Biochemist: The site on our target, a bacterial prolyl oligopeptidase family serine peptidase, poses a double chemical problem: a strand edge needs hydrogen bonds, while greasy side chains nearby need shelter from water.

The target is: MINRFIKSSVDSRRLYVMGMSLGGYGTWDIITRRPTTFAAAVPICGGGNASKAPLLAKTPIWAFHGDEDDSVSVSESRRMIAALKKAGGQARYTEYKGVGHNSWVRAFKEPDFLSWIFAQTQSEGPTKAQNRTPTRSRRTWAI

The starting minibinder is: SAYDEVRKFLREKGLRFTYEEIYDDDTDEVVYIEVRIYGDDYNDVEIMVLLVEDEEELLEVLKELLQ

Predicted structure:
């Protein structure tokens, strides 16, 4: 699956991001700090700063949340999606009834999950609106 | 360990990646893990950034996405 998408995606601007729980918060955060870097984002059972929704207007987003999530309230995703709609952003949102804090299990099984993600493209290069995050550290390993 | 399983899984798929722990400025604790997956050795193109809380979660995500 993924190798076929890579070969059809010769544009170096086909970068995608996703995360769940605290990584879902991280996903919302990174796309607000880097508004032209990602061709698509998938924040799962997270939340973010709704006042920054105008920065996300050009980023395709598919968010997921379980409505019985007791760790991260579903209101976190609902608030972000509502703010994106008001800002004119392109947001797709799937909410699972009766699902707790593991909505990514269902999200990964959506029949068009990967095809939706890899269909998104970003033709613009990065902007100078990149974040200033000096606290990062790295550990790199190679295959 | 889960980390060793992640390395083995990605190596078997022929995928290069980088691994970064993201820290909270105030607590100096790891908040989540940032994994960047590269899809093509010839073009060095990043294809996916995964943000997960720990290595067990990362392994679960990778098995679902890269099967």
């Amino acid at each position: 699956m993924i190798n076929r998408f890579i070969k059809s995606s010769v544009d170096s601007r086909r970068l995608y991001v996703m995360g769940m729980s605290l990584g879902g918060y991280g996903t919302w955060d990174i796309i607000t700090r880097r508004p032209t870097t990602f061709a698509a984002a998938v924040p799962i059972c997270g939340g973010g700063n709704a006042s920054k929704a105008p920065l996300l207007a050009k980023t395709p987003i598919w968010a997921f949340h379980g409505d019985e999530d007791d760790s991260v309230s579903v209101s976190e995703s609902r608030r972000m999606i509502a703010a994106l709609k008001k800002a004119g952003g392109q947001a797709r949102y799937t909410e699972y009834k009766g699902v707790g804090h593991n909505s990514w299990v269902r999200a990964f099984k959506e029949p068009d999950f990967l095809s939706w993600i890899f269909a998104q493209t970003q033709s613009e290069g990065p902007t100078k609106a990149q974040n200033r995050t000096p606290t990062r550290s790295r550990r790199t390993w190679a295959i | 360990s889960a980390y060793d399983e992640v390395r083995k899984f990605l190596r078997e798929k022929g995928l290069r990646f980088t691994y970064e722990e993201i820290y909270d400025d105030d607590t100096d604790e790891v908040v989540y893990i940032e994994v960047r997956i590269y899809g093509d050795d010839y073009n060095d193109v990043e294809i996916m950034v995964l943000l997960v809380e720990d290595e067990e979660e990362l392994l679960e995500v990778l098995k679902e996405l890269l099967q």

Structural biologist: All structures and binding effects here are computed estimates awaiting experimental confirmation. The binder's third strand pairs with target Tyr16, Met18 and Met20, and its second helix covers target Met20 and Phe108. Each variant is compared with the parent, the best design so far.

Biochemist: What happens with the binder edits p.Leu51Ile and p.Leu65Asp?

Structural biologist: They are predicted to weaken binding greatly. Strand residue Leu51 originally meets target Val17, Gly23, Gly26 and Thr27, while helical Leu65 covers target Met18, Phe108 and Phe113. The variant cannot be placed reliably; burying aspartate may be costly, but isoleucine's branching could also matter.

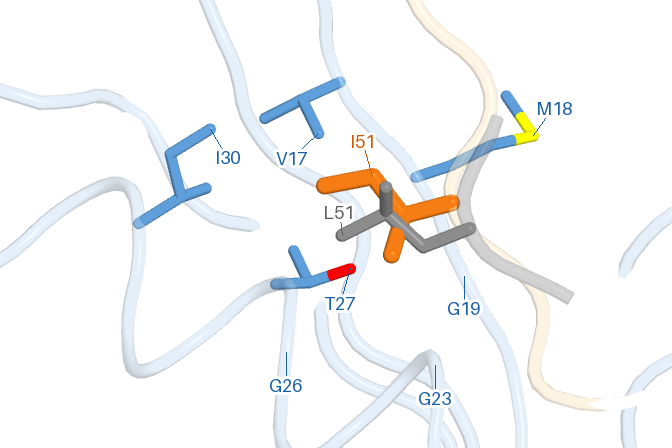
Edit p.Leu51Ile overlaid on the parent's pose, with the old side chain gray, the new orange, and target residues including Val17 and Thr27 blue. Each close-up shows one of several predicted models, with close polar atoms joined by dashes; the text follows the consensus of the predictions, so the two can differ.

Biochemist: And p.Arg16Trp with p.Glu46Val?

Structural biologist: This is expected to be a weaker binder. Loop residue Val46 leans more fully on target Leu15, while Trp16 finds no lasting partner. The binder shifts, and its Glu53 loses hydrogen bonds to target Ser21 and Leu22, possibly outweighing gains elsewhere.

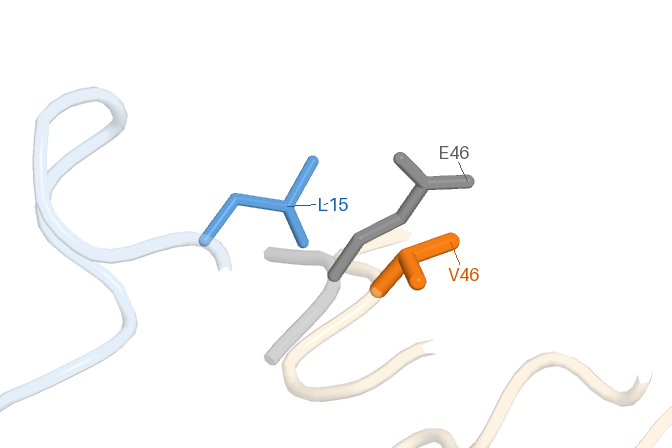
Edit p.Glu46Val beside target Leu15.

Biochemist: What about p.Asp41Glu and p.Val49Arg?

Structural biologist: They are predicted to strengthen binding, giving a new parent. Arg49 keeps valine's strand pairing and contact with target Val17, and also reaches target Ile30 and Phe38. Its long hydrocarbon stem may compensate for approaching positively charged target Arg34. Loop position 41 stays disengaged.

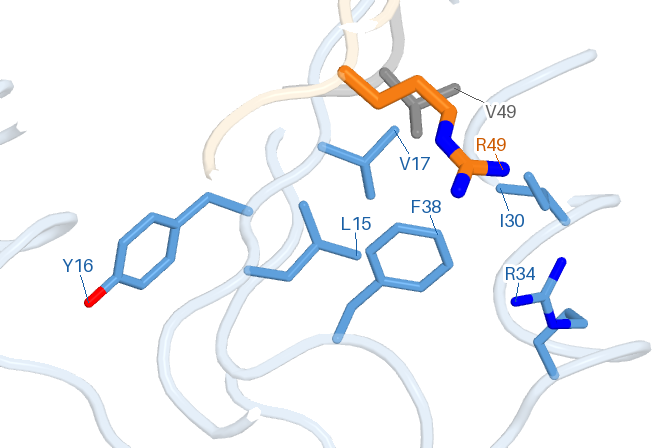
Edit p.Val49Arg among target Val17, Ile30, Arg34 and Phe38.

Biochemist: How do p.Glu20Arg and p.Tyr23Leu fare?

Structural biologist: Predicted binding is about the same. In the first strand, position 20 trades a salt bridge with target Arg138 for a hydrogen bond to target Ser137, and Leu23 pairs with the backbone of target Arg136. Gains and losses may cancel.

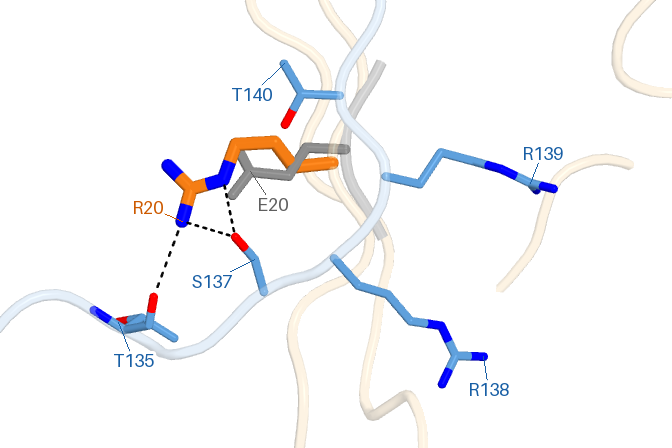
Edit p.Glu20Arg near target Ser137 and Arg138.

Biochemist: And p.Lys13Asn, p.Glu21Leu and p.Glu53Ala?

Structural biologist: Little change in binding is expected. Helical Asn13 loosens contact with target Asn3, position 21 remains peripheral, and Ala53 gives up the hydrogen bonds to target Ser21 and Leu22. A new salt bridge from binder Asp28 to target Arg138 may compensate.

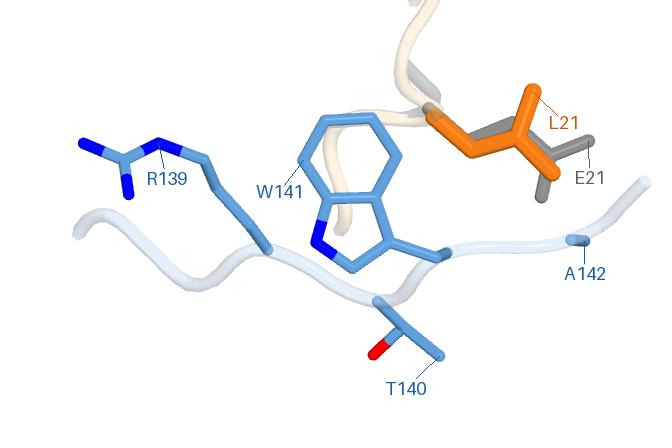
Edit p.Glu21Leu near target Arg139 and Thr140.

Biochemist: What of p.Asp24Ser, p.Asp25Arg and p.Glu57Gln?

Structural biologist: This variant is predicted to bind more tightly and becomes the parent. Neither loop residue, Ser24 or Arg25, holds the target, and helical Gln57 rests against target Met20 as glutamate does. Binder Arg49 no longer crowds target Arg34, perhaps easing repulsion; otherwise the contacts explain little.

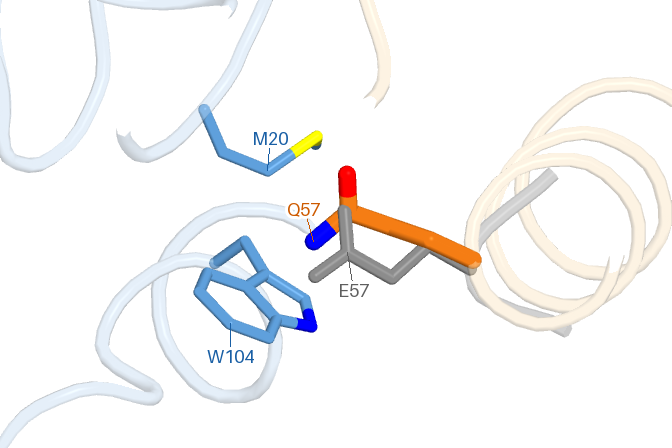
Edit p.Glu57Gln beside target Met20 and Trp104.

Biochemist: Do p.Arg11Lys and p.Thr18Ala matter?

Structural biologist: They leave predicted binding essentially unchanged. Helix position 11 has no stable partner either way, and strand position 18 merely exchanges glancing contacts along the target's tail.

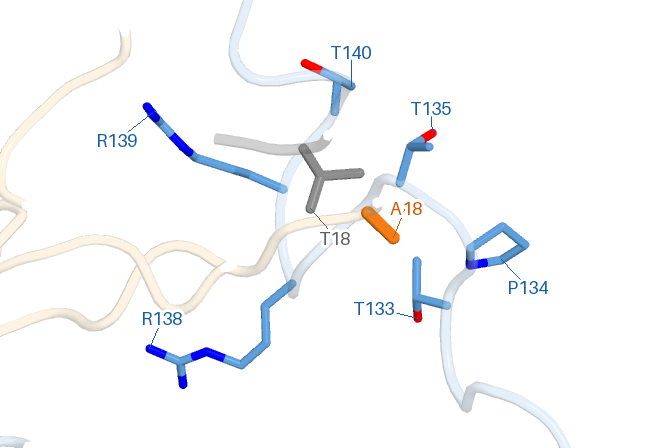
Edit p.Thr18Ala near target Thr133, Pro134 and Thr135.

Biochemist: How about p.Arg16Asn, p.Glu41Lys and p.Val52Ser?

Structural biologist: The variant is predicted to bind more weakly. Positions 16 and 41 remain disengaged, and Ser52, like valine, only grazes target Met20. Binder Arg49 again approaches target Arg34, and serine may support the third strand less well, but neither cause is established.

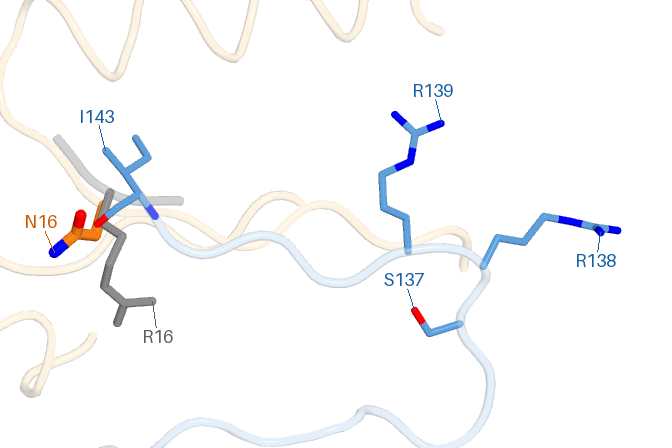
Edit p.Arg16Asn with target Arg138 and Ile143.

Biochemist: And p.Leu50Tyr with p.Leu51Met?

Structural biologist: Together they are predicted to weaken binding. Tyr50 retains leucine's contact with target Met18. Met51 swaps target Thr27 for Ile30, which binder Arg49 relinquishes. Tyrosine's bulk and hydroxyl may suit this greasy patch poorly, though the edits are not separated.

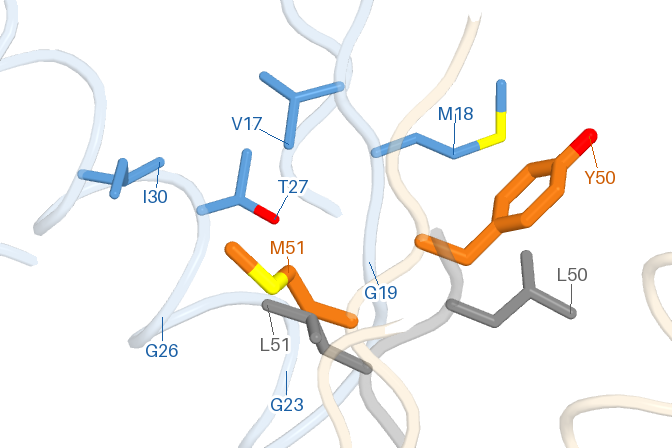
Edits p.Leu50Tyr and p.Leu51Met near target Met18, Thr27 and Ile30.

Biochemist: What follows from p.Tyr32Lys and p.Arg49Met?

Structural biologist: A weaker binder is expected. Met49 preserves arginine's contacts, but on the second strand, Tyr32 lies against target Leu22, Gly23 and Gly26, a surface Lys32 only skims as the binder shifts. Glycines leave a flat helical face that plausibly favors a ring.

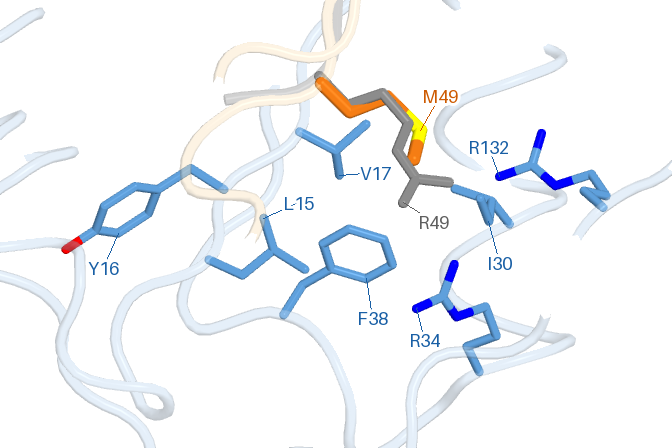
Edit p.Arg49Met among target Val17, Ile30 and Phe38.

Biochemist: And p.Phe17Leu with p.Leu51Phe?

Structural biologist: Binding is predicted to stay similar. Position 17 loses only a faint contact. Phe51 adds target Ile30 but drops the backbone bond to target Met20, and neighboring binder residues lose contacts, suggesting that extra bulk just redistributes the packing.

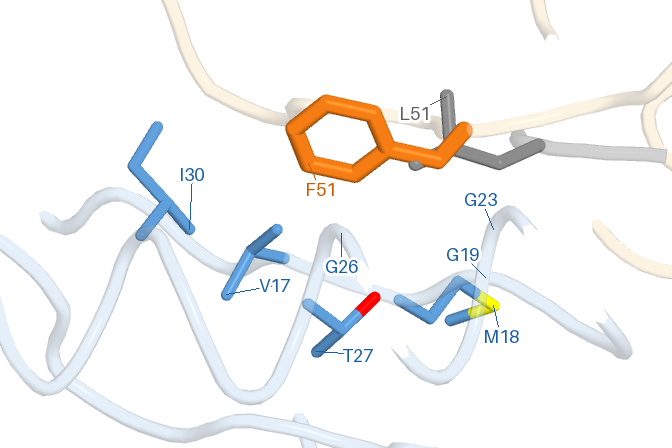
Edit p.Leu51Phe against target Val17, Thr27 and Ile30.

Biochemist: What about p.Arg16Trp, p.Glu46Met and p.Met48Tyr?

Structural biologist: This variant is predicted to bind far more weakly. In the parent, Arg16 is disengaged, Glu46 touches target Leu15, and strand residue Met48 nestles among target Tyr16, Met18 and Phe118. Rigid tyrosine may not fit where flexible methionine does, but without a trustworthy model of the complex, that is conjecture.

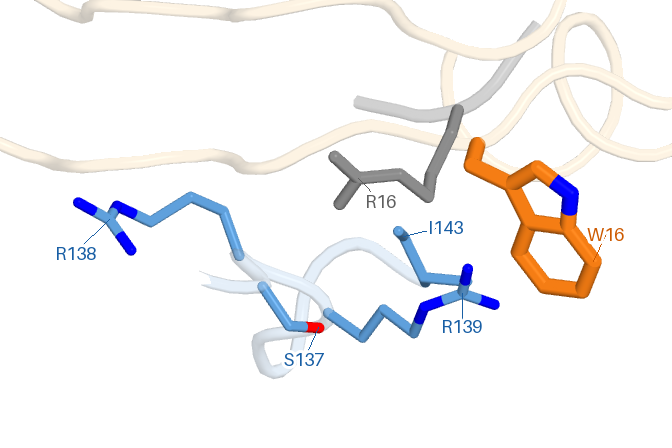
Edit p.Arg16Trp overlaid on the parent's pose, with target Arg138 and Ile143.

Biochemist: How do p.Ala2Asp and p.Ile47Val compare?

Structural biologist: They are predicted to strengthen binding, and both carry forward. Val47 keeps the backbone bond to target Tyr16 and contact with target Val10, exchanging target Ile2 and Ile6 for Ser9. The smaller side chain may settle more easily against that helix. Position 2 has no persistent contact either way.

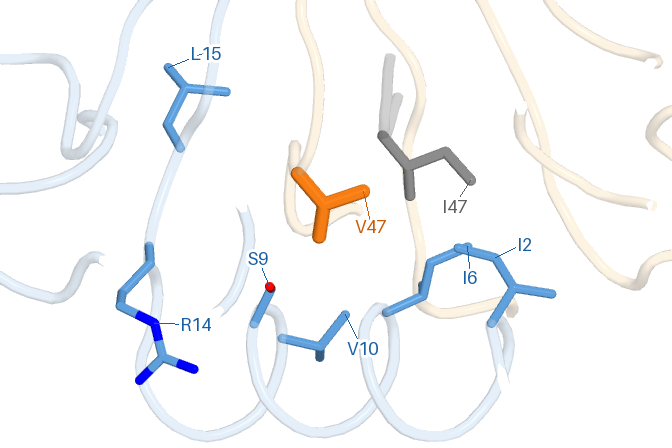
Edit p.Ile47Val near target Ile6, Ser9 and Val10.

Biochemist: And p.Leu51Met with p.Glu53Asp?

Structural biologist: No clear binding change is predicted. Met51 keeps its strand pairing and trades target Val17 and Thr27 for Ile30. Shorter Asp53 loses its hydrogen bonds, while binder Tyr19 gains backbone bonds to the target's tail. Methionine seems tolerable here, casting more suspicion on the earlier Tyr50.

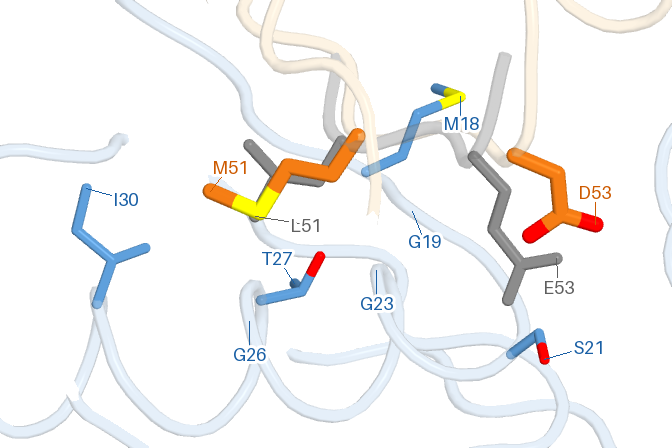
Edits p.Leu51Met and p.Glu53Asp near target Ser21, Gly23 and Ile30.

Biochemist: What do p.Glu20Arg and p.Tyr23Pro do?

Structural biologist: Expected binding stays about level. The binder shifts, and both positions let go of the target, including Tyr23's hydrogen bond to target Arg138. These tail contacts therefore seem dispensable.

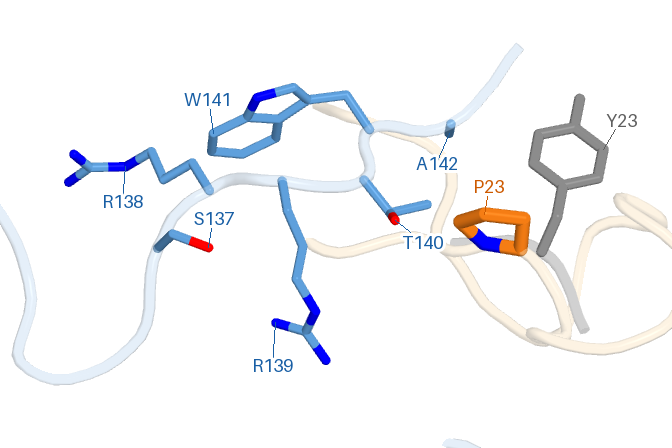
Edit p.Tyr23Pro with target Arg138 and Arg139.

Biochemist: And p.Val45Thr with p.Glu46Lys?

Structural biologist: This is expected to be a much weaker binder. In the loop before the third strand, Thr45 moves from target Val10 to Ser9 and Asp11, while Lys46 leaves target Leu15 and approaches target Arg14. Charge repulsion and lost hydrophobic contact may both contribute as the binder repositions.

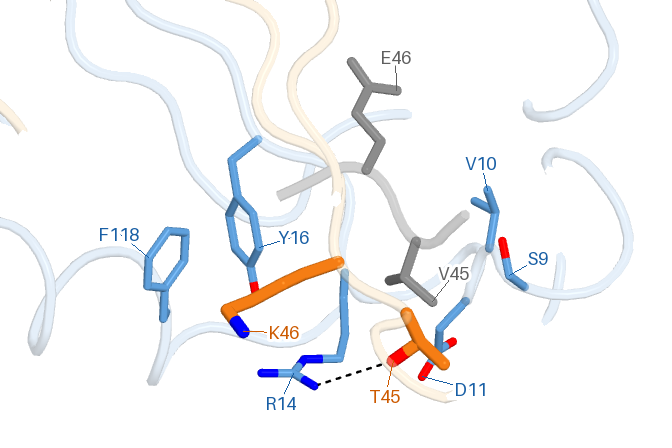
Edits p.Val45Thr and p.Glu46Lys near target Val10 and Arg14, with the parent overlaid on the new pose.

Biochemist: What about p.Glu64Leu and p.Leu66Phe?

Structural biologist: The variant is predicted to bind more tightly, so both second-helix edits stay. Leu64 replaces a charged neighbor of target Phe108 with a nonpolar one, and Phe66 engages target Ile2 and Ile6, which leucine scarcely reaches. Either or both may improve hydrophobic burial.

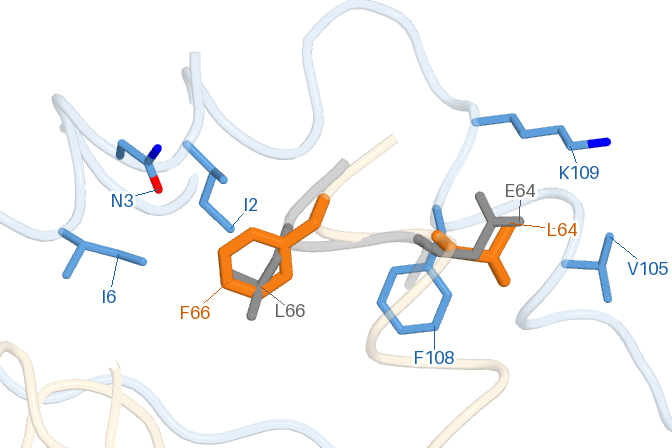
Edits p.Glu64Leu and p.Leu66Phe near target Ile2, Ile6 and Phe108.

Biochemist: Which design is best overall?

Structural biologist: That one, predicted to bind far more tightly than the start, with a confidently modelled interface. It carries p.Ala2Asp, p.Asp24Ser, p.Asp25Arg, p.Asp41Glu, p.Ile47Val, p.Val49Arg, p.Glu57Gln, p.Glu64Leu and p.Leu66Phe.

Its sequence is: SDYDEVRKFLREKGLRFTYEEIYSRDTDEVVYIEVRIYGDEYNDVEVMRLLVEDEEQLLEVLKLLFQ

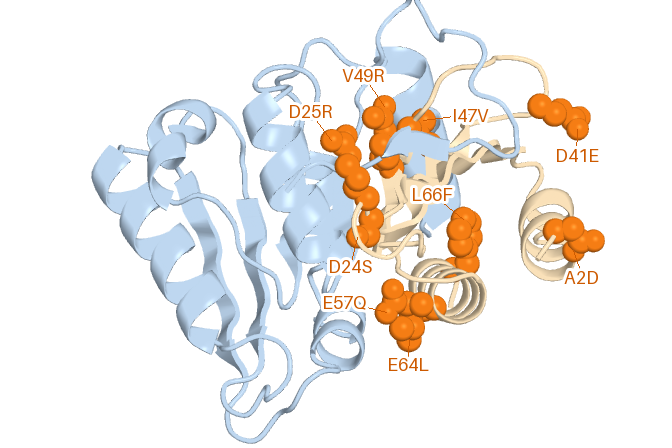
The final complex, with the target pale blue, the binder pale orange, and side chains differing from the start as orange spheres.

Biochemist: So what does this target want?

Structural biologist: The predictions favor a binder strand paired with target Tyr16, Met18 and Met20, carrying compact Val47, flexible Met48, long Arg49 and leucines at 50 and 51, although 51 can tolerate larger nonpolar residues. Around it, they favor aromatic Tyr32 over the target's helical glycines, hydrophobic Val61, Leu64 and Leu65 around target Phe108, and Phe66 against target Ile2 and Ile6. Extra bonds to the target's tail appear to add little.

They argue against charge at binder positions 32 and 65, tyrosine at 48 or 50, and replacing Glu46, particularly with lysine near target Arg14. Because every variant combines edits, each individual preference remains an inference.